Redesigning a minibinder against an Escherichia coli protein

The target is restriction endonuclease subunit S from Escherichia coli, possibly a single domain of it.

Target sequence: MSWPMVSIESVAKVITGKTPPKADPNCFGGNIPFITPSELTDSDYLLKPETTLTEKGLATTKLIPKNSILVCCVGSLGKMAIADLPVATNQQINSVIFDDDKIYYRFGFYALKLLKNDLKKIAPSTT

Starting binder sequence: NNPDSAELQRVLAEGERTGILDLKLVEKLKKADPKSGYTPKEIAYVHFLIRVMEAALKAGDADAARAAFRHVQGAVNYFDSQH

In silico complex, binder last:
């Protein structure tokens, strides 16, 4: 199946998030938003997260740049949002970072939403 | 009643009025099939791009719709250059 003709990896980086060690309190409470599926809006902004990371916490994971598309992927494409600031995410979120020279990120956002809807119509059940 | 159809038509008309769209090209490409000289993959790709453009217009996101239309134009120009 070739949907779309262009593979996402040819035009974007995809980064899976990671939760810092919860046993190390020095990883949490800083200035870096830590995004989970609860903060995804299906729109161009994020809800305020309950958790933030310090620089130590961020060192255990990857910083996701502003304008990336955050997608909850638990078996299938779920809720999405555009990161309106740089963030870190947990492991349930895959962040799609488009190459600015190839794809306008808001175009990519709508393209990903259409792919989700098309996959729901093909799949027998996604729940 | 199908409010998505009426709203889509209004959004497409606004896109043409503002210069975001060439509705003649969009309608031609929506009707394209293998007899038009494009391969099935090329047709599917162009149709997908048009659907992205329509979704952006429905959301009121003119910049995303313009980007989608530029991808439609670029894809068609590239495919025409191959044939």
């Amino acid at each position: 199946m070739s949907w779309p003709m262009v593979s996402i990896e040819s035009v974007a980086k995809v980064i899976t998030g990671k939760t810092p060690p919860k046993a190390d309190p020095n990883c949490f409470g800083g200035n870096i938003p830590f995004i989970t599926p609860s903060e995804l809006t299906d729109s161009d902004y994020l809800l305020k997260p309950e958790t933030t990371l310090t620089e130590k916490g961020l060192a255990t994971t990857k910083l996701i740049p502003k304008n990336s598309i955050l997608v909850c992927c638990v078996g299938s494409l779920g809720k999405m949002a555009i990161a309106d600031l740089p963030v870190a995410t947990n492991q349930q979120i895959n962040s799609v970072i488009f190459d600015d020279d190839k794809i306008y990120y808001r175009f990519g956002f709508y393209a990903l939403k259409l792919l989700k809807n098309d996959l729901k119509k093909i799949a027998p059940s996604t729940t | 009643n199908n409010p998505d159809s009426a709203e889509l038509q209004r959004v497409l008309a606004e896109g043409e009025r503002t210069g975001i769209l060439d509705l003649k090209l969009v309608e031609k490409l929506k009707k394209a099939d293998p007899k038009s000289g494009y391969t099935p993959k090329e047709i599917a790709y162009v149709h997908f791009l048009i659907r992205v453009m329509e979704a952006a217009l429905k959301a009121g996101d003119a910049d995303a719709a313009r980007a989608a239309f530029r991808h439609v134009q670029g894809a068609v120009n590239y495919f025409d250059s191959q044939h």

All structures and outcomes here are computed rather than measured, and each effect comes from comparing predicted interfaces.

1. Is the binder mutant with p.Val52Tyr and p.Ala59Met predicted to improve on the baseline, our starting design? No, it is a large step backward. In the baseline's third helix, Val52 nestles against target Phe107, Tyr110, Ala111 and Leu114, while Ala59 meets Tyr110. The mutant has no reliable placement on the target. Both new side chains are larger, so crowding is plausible, though either could be responsible.

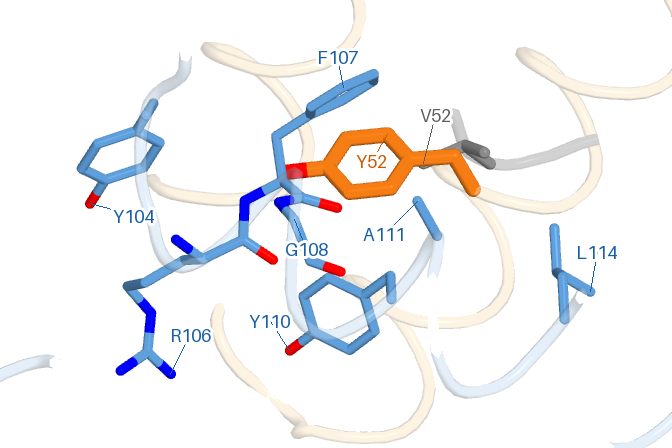
The p.Val52Tyr mutant laid onto the baseline's pose near target Phe107, Tyr110, Ala111 and Leu114, with the old side chain gray, the new one orange and target residues blue. In every panel, a dashed line is a polar contact in that particular model; the discussion ignores those that don't recur across predictions.

2. Which better describes the predicted binder with p.Lys41Val and p.His71Gln, stronger than the baseline or weaker? Much weaker. Binder Lys41, in the third helix, lies against target Met5, and His71, in the fourth, against Phe107. With both replaced, the model finds no convincing complex. Glutamine lacks histidine's flat ring, which may matter beside phenylalanine, but its effect cannot be separated from the valine's.

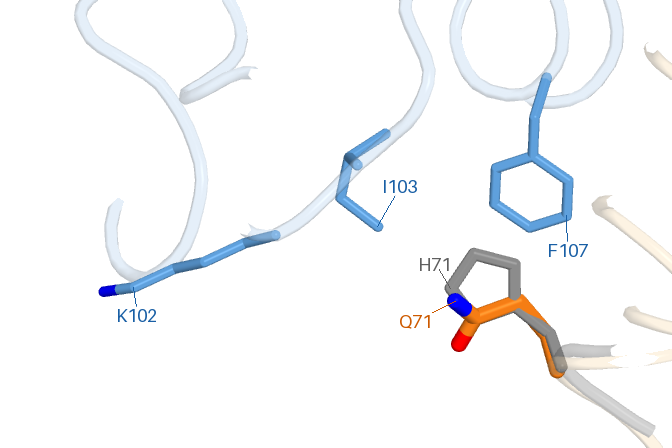
A close view of p.His71Gln with target Lys102, Ile103 and Phe107.

3. What affinity change should we expect from p.Lys41Glu with p.Tyr45Lys? A predicted increase, making this mutant the baseline. In the third helix, Lys41 touches target Met5, and Tyr45 touches Met5 and Val6. Afterward, Glu41 makes no lasting target contact and Lys45 rests on Trp3. Lysine's long hydrocarbon stem can suit a tryptophan ring, and opposite charges a turn apart may steady the helix. These are inferences, and the credit belongs to the pair.

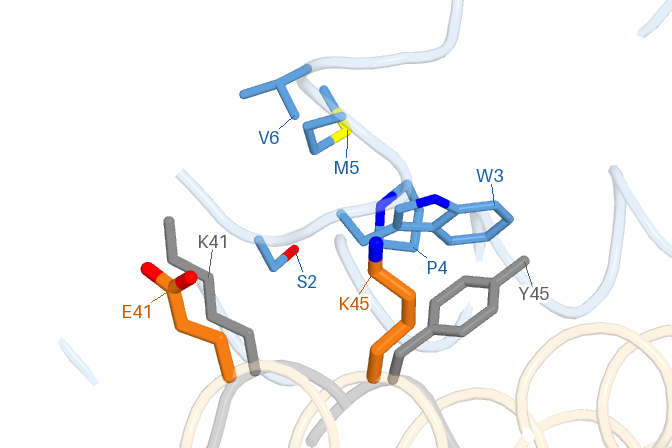
The replacements p.Tyr45Lys and p.Lys41Glu beside target Trp3, Pro4, Met5 and Val6.

4. Does the model count p.Asp61Glu with p.Ala67Lys as an improvement? No, as a large setback. Asp61, in the binder loop between the third and fourth helices, packs against target Arg106 and Tyr110, forming a salt bridge to the arginine and a hydrogen bond to the tyrosine. The longer Glu61 keeps the salt bridge and touches Tyr110, but loses the hydrogen bond and approaches the like charge of target Asp44. In the fourth helix, Lys67 meets Tyr104 as alanine does. The loop's altered chemistry is a reasonable suspect, though the lysine may contribute.

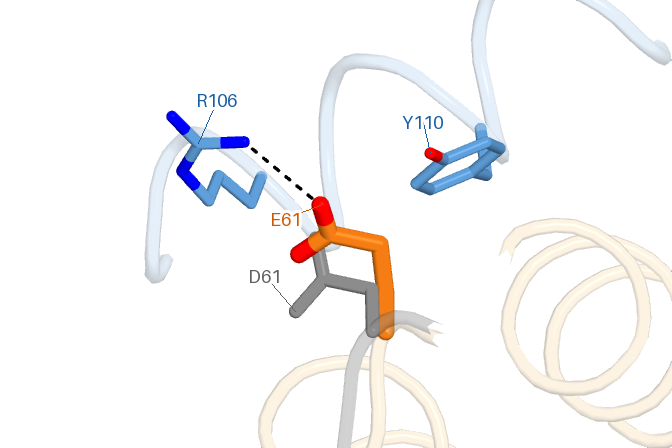
Binder p.Asp61Glu shown with target Arg106 and Tyr110.

5. Would p.Asp63Ser with p.His71Leu make a stronger or a weaker binder? A far weaker one, by prediction. Both sites are in the fourth helix. Ser63 preserves aspartate's contact with target Tyr104 and adds a hydrogen bond to it, while Leu71 takes histidine's place against Phe107. These contacts do not explain the loss, and a new hydrogen bond evidently guarantees nothing.

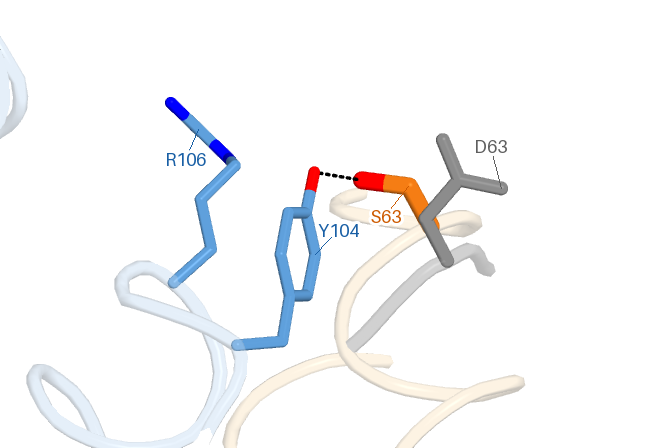
The p.Asp63Ser replacement next to target Tyr104 and Arg106.

6. How is affinity expected to change with p.Ala56Phe and p.Ala64Met? It is predicted to fall steeply. Binder Ala56, in the third helix, faces target Tyr110, and Ala64, in the fourth, sits against Tyr104, Arg106 and Tyr110. The mutant cannot be docked with confidence. Alanines let helices come close to the target, and that approach may leave too little room for one or both newcomers.

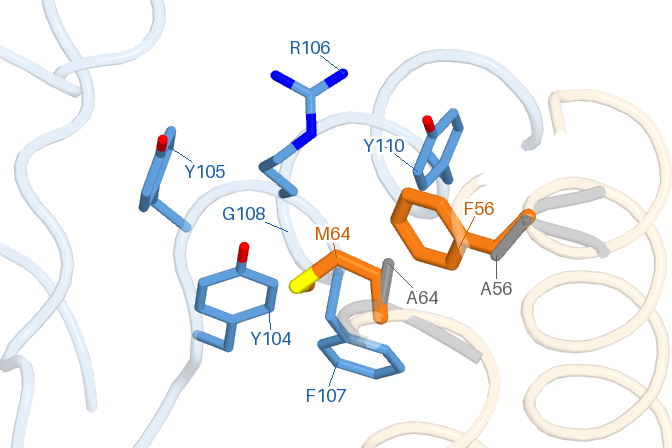
The mutant with p.Ala64Met and p.Ala56Phe laid onto the baseline's pose by target Tyr104, Arg106, Phe107 and Tyr110.

7. Should we predict an improvement from p.Lys45Glu with p.Ala56Tyr? No, a large step backward. The baseline holds Lys45 against target Trp3 and Ala56 against Tyr110, whereas the mutant's position is uncertain. Glu45 puts a negative charge one turn from the binder's own Glu41, and tyrosine brings another big ring to position 56. Either could unsettle the third helix or its fit.

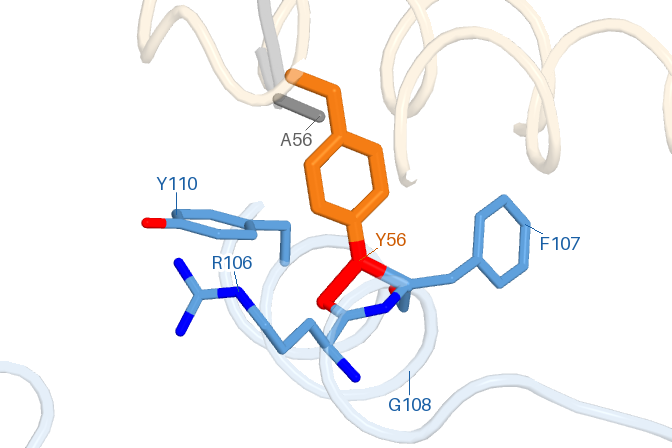
A view of p.Ala56Tyr with target Arg106, Phe107 and Tyr110.

8. Is the mutant with p.Asp63Ser and p.His71Phe modelled as a stronger binder or a weaker one? Considerably weaker. Ser63 still touches target Tyr104, this time without a hydrogen bond. Phe71 keeps histidine's contact with Phe107 and also reaches Ile103, so the contacts offer no clear reason. This mutant shares Ser63 with the fifth, and losing an aspartate that stabilizes the start of the fourth helix could account for both. However, both also lose His71.

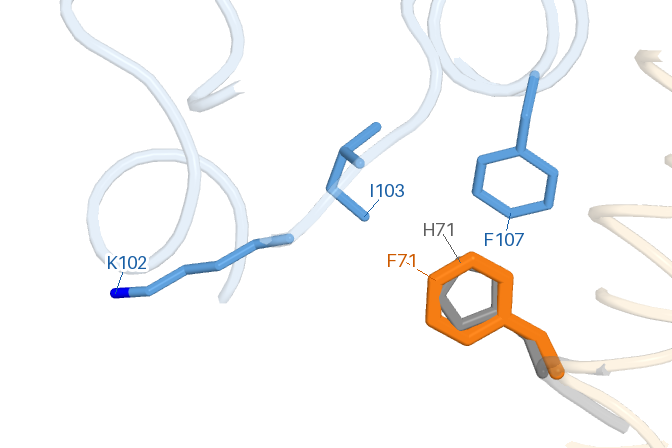
Binder p.His71Phe alongside target Lys102, Ile103 and Phe107.

9. What is the expected affinity change for p.Ala56Gly with p.Ala68Asp? A large predicted decrease. Binder Ala56 contacts target Tyr110 and Ala68, in the fourth helix, contacts Phe107, but the mutant yields no trustworthy arrangement. Bulk at position 56 cannot be the explanation here. Glycine removes the methyl group and tends to loosen helices, while aspartate brings a charge to a nonpolar ring, so either may be costly.

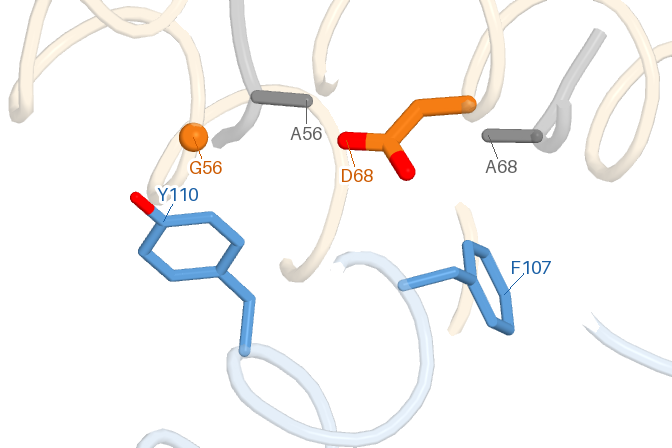
The replacements p.Ala68Asp and p.Ala56Gly with target Phe107 and Tyr110.

10. Is p.Lys45Ser with p.Ala67Ile predicted to beat the baseline? No, it falls far behind. Where Lys45 lies on target Trp3, the short Ser45 only grazes Pro4. Ile67 keeps alanine's contact with Tyr104, but the unchanged binder Val52 loses Tyr110. This suggests that the replacements together disturb the seating of the third helix.

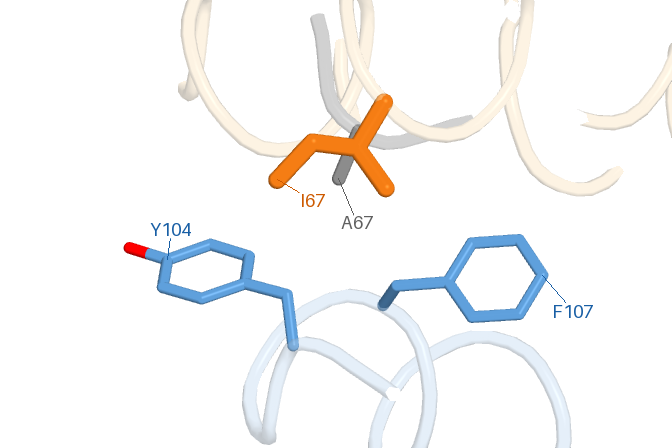
A close view of p.Ala67Ile near target Tyr104 and Phe107.

11. Do p.Leu49Val and p.Ala67Met give a stronger or a weaker predicted binder? A much weaker one. Leu49, in the third helix, spans target Trp3 and Phe107. Valine, a carbon shorter, loses Trp3 and merely brushes Phe107, while Met67 stays against Tyr104. Position 49 probably needs reach as well as nonpolar character, though the methionine may share the blame.

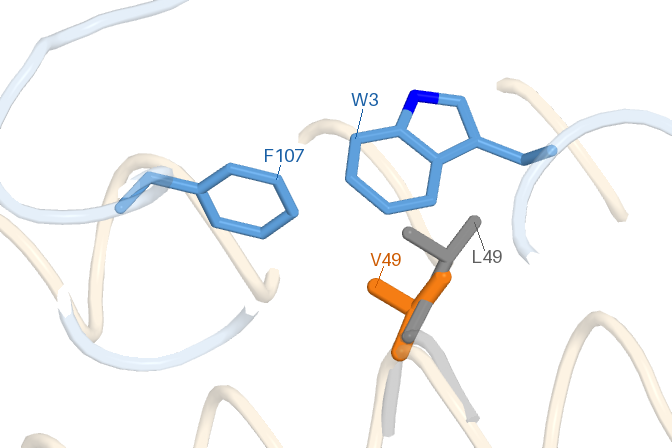
The p.Leu49Val replacement with target Trp3 and Phe107.

12. What should happen to affinity with p.Phe48Arg and p.Ala64Glu? It is predicted to drop sharply. Phe48, in the third helix, covers target Ala111, Leu114 and Leu115, while Ala64 fits against Tyr104, Arg106 and Tyr110. No dependable complex emerges for the mutant. Arginine seems ill suited to that oily patch, and glutamate, like methionine earlier, may be too large for position 64 despite the nearby positive charge.

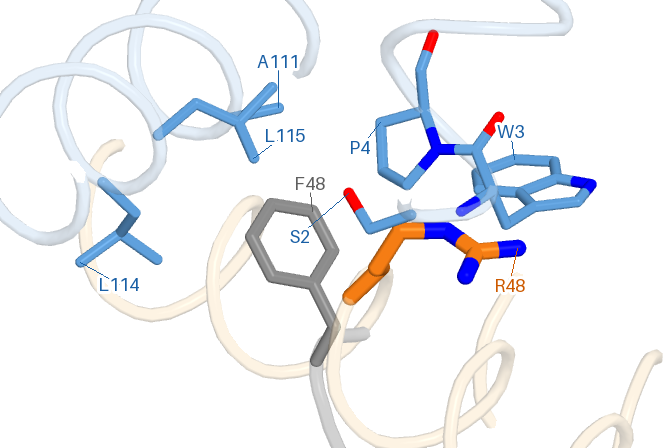
The p.Phe48Arg mutant laid onto the baseline's pose near target Trp3, Pro4, Ala111, Leu114 and Leu115.

13. Are p.Asp4Leu and p.Asn77Asp together predicted to be an improvement? Yes, and the mutant becomes the baseline, still carrying Glu41 and Lys45. Neither binder position 4, in a loop, nor position 77, in the fourth helix, keeps steady contact with the target before or after. However, the neighboring binder Tyr78 now packs against target Met5. The benefit may be indirect, through a small shift in the binder, and we cannot assign it to either replacement.

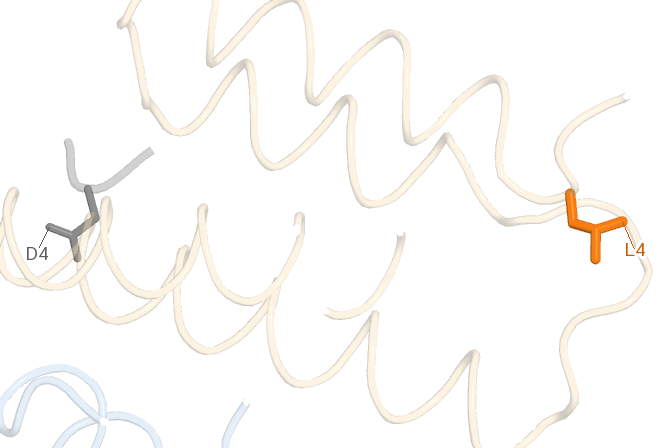
Binder p.Asp4Leu, with the old binder laid onto the new pose and no target residue near enough to draw.

14. Which do we expect from p.Arg51Ala with p.Ala59Leu, stronger binding or weaker? Far weaker predicted binding. Arg51, in the third helix, lies along target Leu114 and forms a salt bridge with Asp118, while Ala59 touches Tyr110. The model cannot place this mutant reliably. Alanine offers neither arginine's reach nor its charge, and leucine, like the earlier methionine, may crowd position 59.

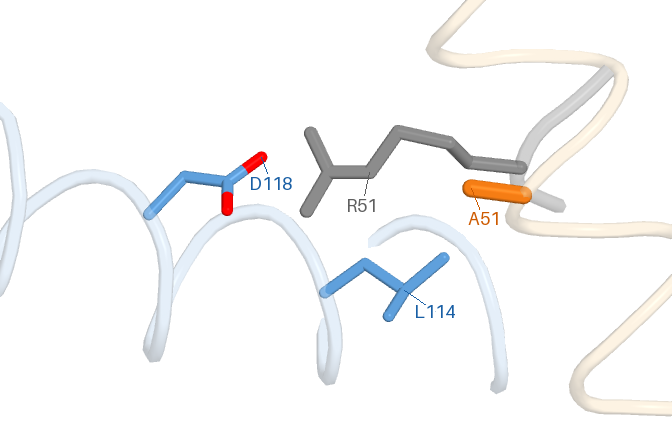
A view of p.Arg51Ala with target Leu114 and Asp118.

15. What affinity change is predicted for p.Ala56Asn with p.Tyr78His? A large decrease. The baseline sets Ala56 against target Tyr110 and Tyr78 against Met5, but the mutant has no well-defined binding mode. Asparagine is polar and less comfortable in a helix than alanine, and histidine offers methionine a smaller, more polar ring. Either change could contribute.

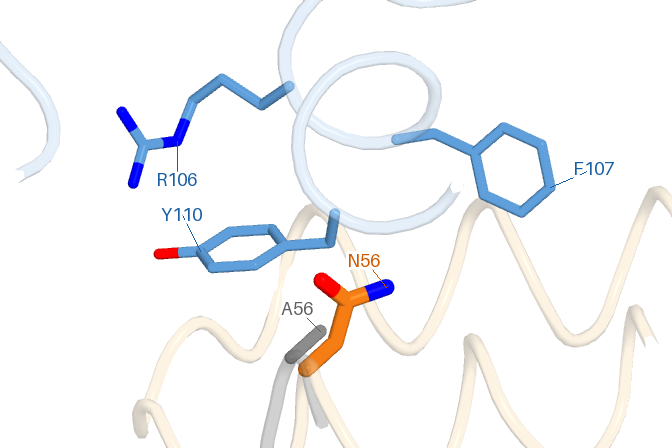
The p.Ala56Asn replacement beside target Arg106, Phe107 and Tyr110.

16. Is the mutant with p.Ala56Val and p.Ala67Glu predicted to improve on the baseline? No, it is a large step backward. Val56 still meets target Tyr110 and Glu67 still meets Tyr104, yet binder Ala64 loses Tyr104 and Tyr78 loses Met5. The larger side chains may displace the fourth helix. Every replacement at 56 or 67 accompanies a predicted loss, although none is tested alone.

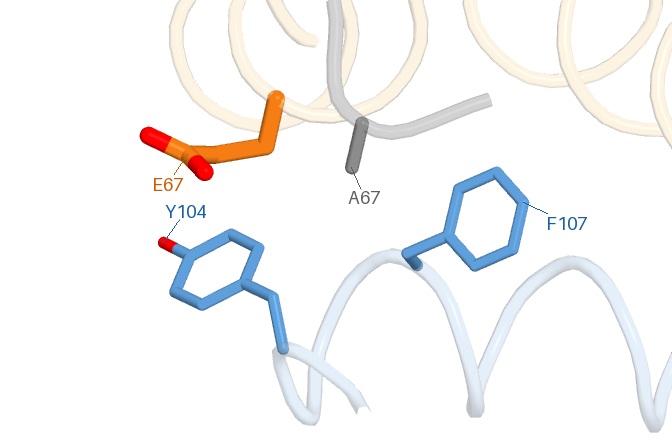
Binder p.Ala67Glu shown with target Tyr104 and Phe107.

The best design is the thirteenth mutant, carrying p.Asp4Leu, p.Lys41Glu, p.Tyr45Lys and p.Asn77Asp. It is predicted to bind far better than the start, with a confidently modelled interface.

Final binder sequence: NNPLSAELQRVLAEGERTGILDLKLVEKLKKADPKSGYTPEEIAKVHFLIRVMEAALKAGDADAARAAFRHVQGAVDYFDSQH

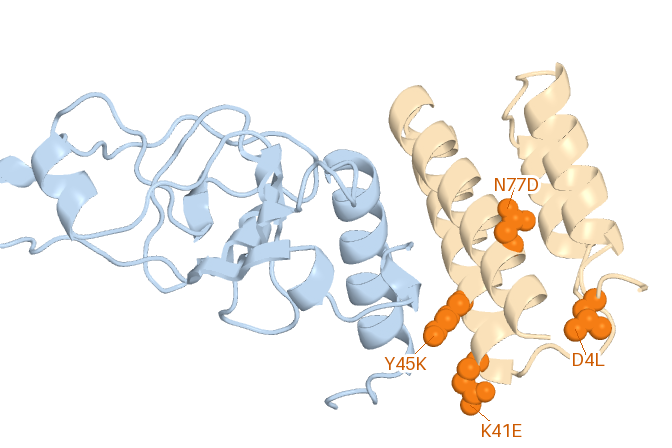
The whole final complex, with the target pale blue, the binder pale orange and the side chains that differ from the start as orange spheres.

So what does this target want from a binder? The predictions favor a nonpolar core against its helical Phe107, Tyr110, Ala111, Leu114 and Leu115, supplied by a ring at binder position 48, leucine's reach at 49 and a compact valine at 52. They favor alanines at binder positions 56, 59, 64, 67 and 68, close against target Tyr104, Phe107 and Tyr110.

Around that core, the favored binder pairs Arg51 with target Asp118, and Asp61 with Arg106 and Tyr110. It keeps Asp63 by target Tyr104 and His71 by Ser2 and Phe107, and sets the rings of Tyr78 and Phe79 on Met5. The predicted gains come from the edge of the interface and beyond it, where even Lys45 ends with no steady target contact.

The predictions argue against enlarging the alanines, putting charges on the nonpolar patch, shortening Leu49 or disturbing the salt-bridging residues. Since every mutant changes two positions, these preferences remain inferences about the individual side chains.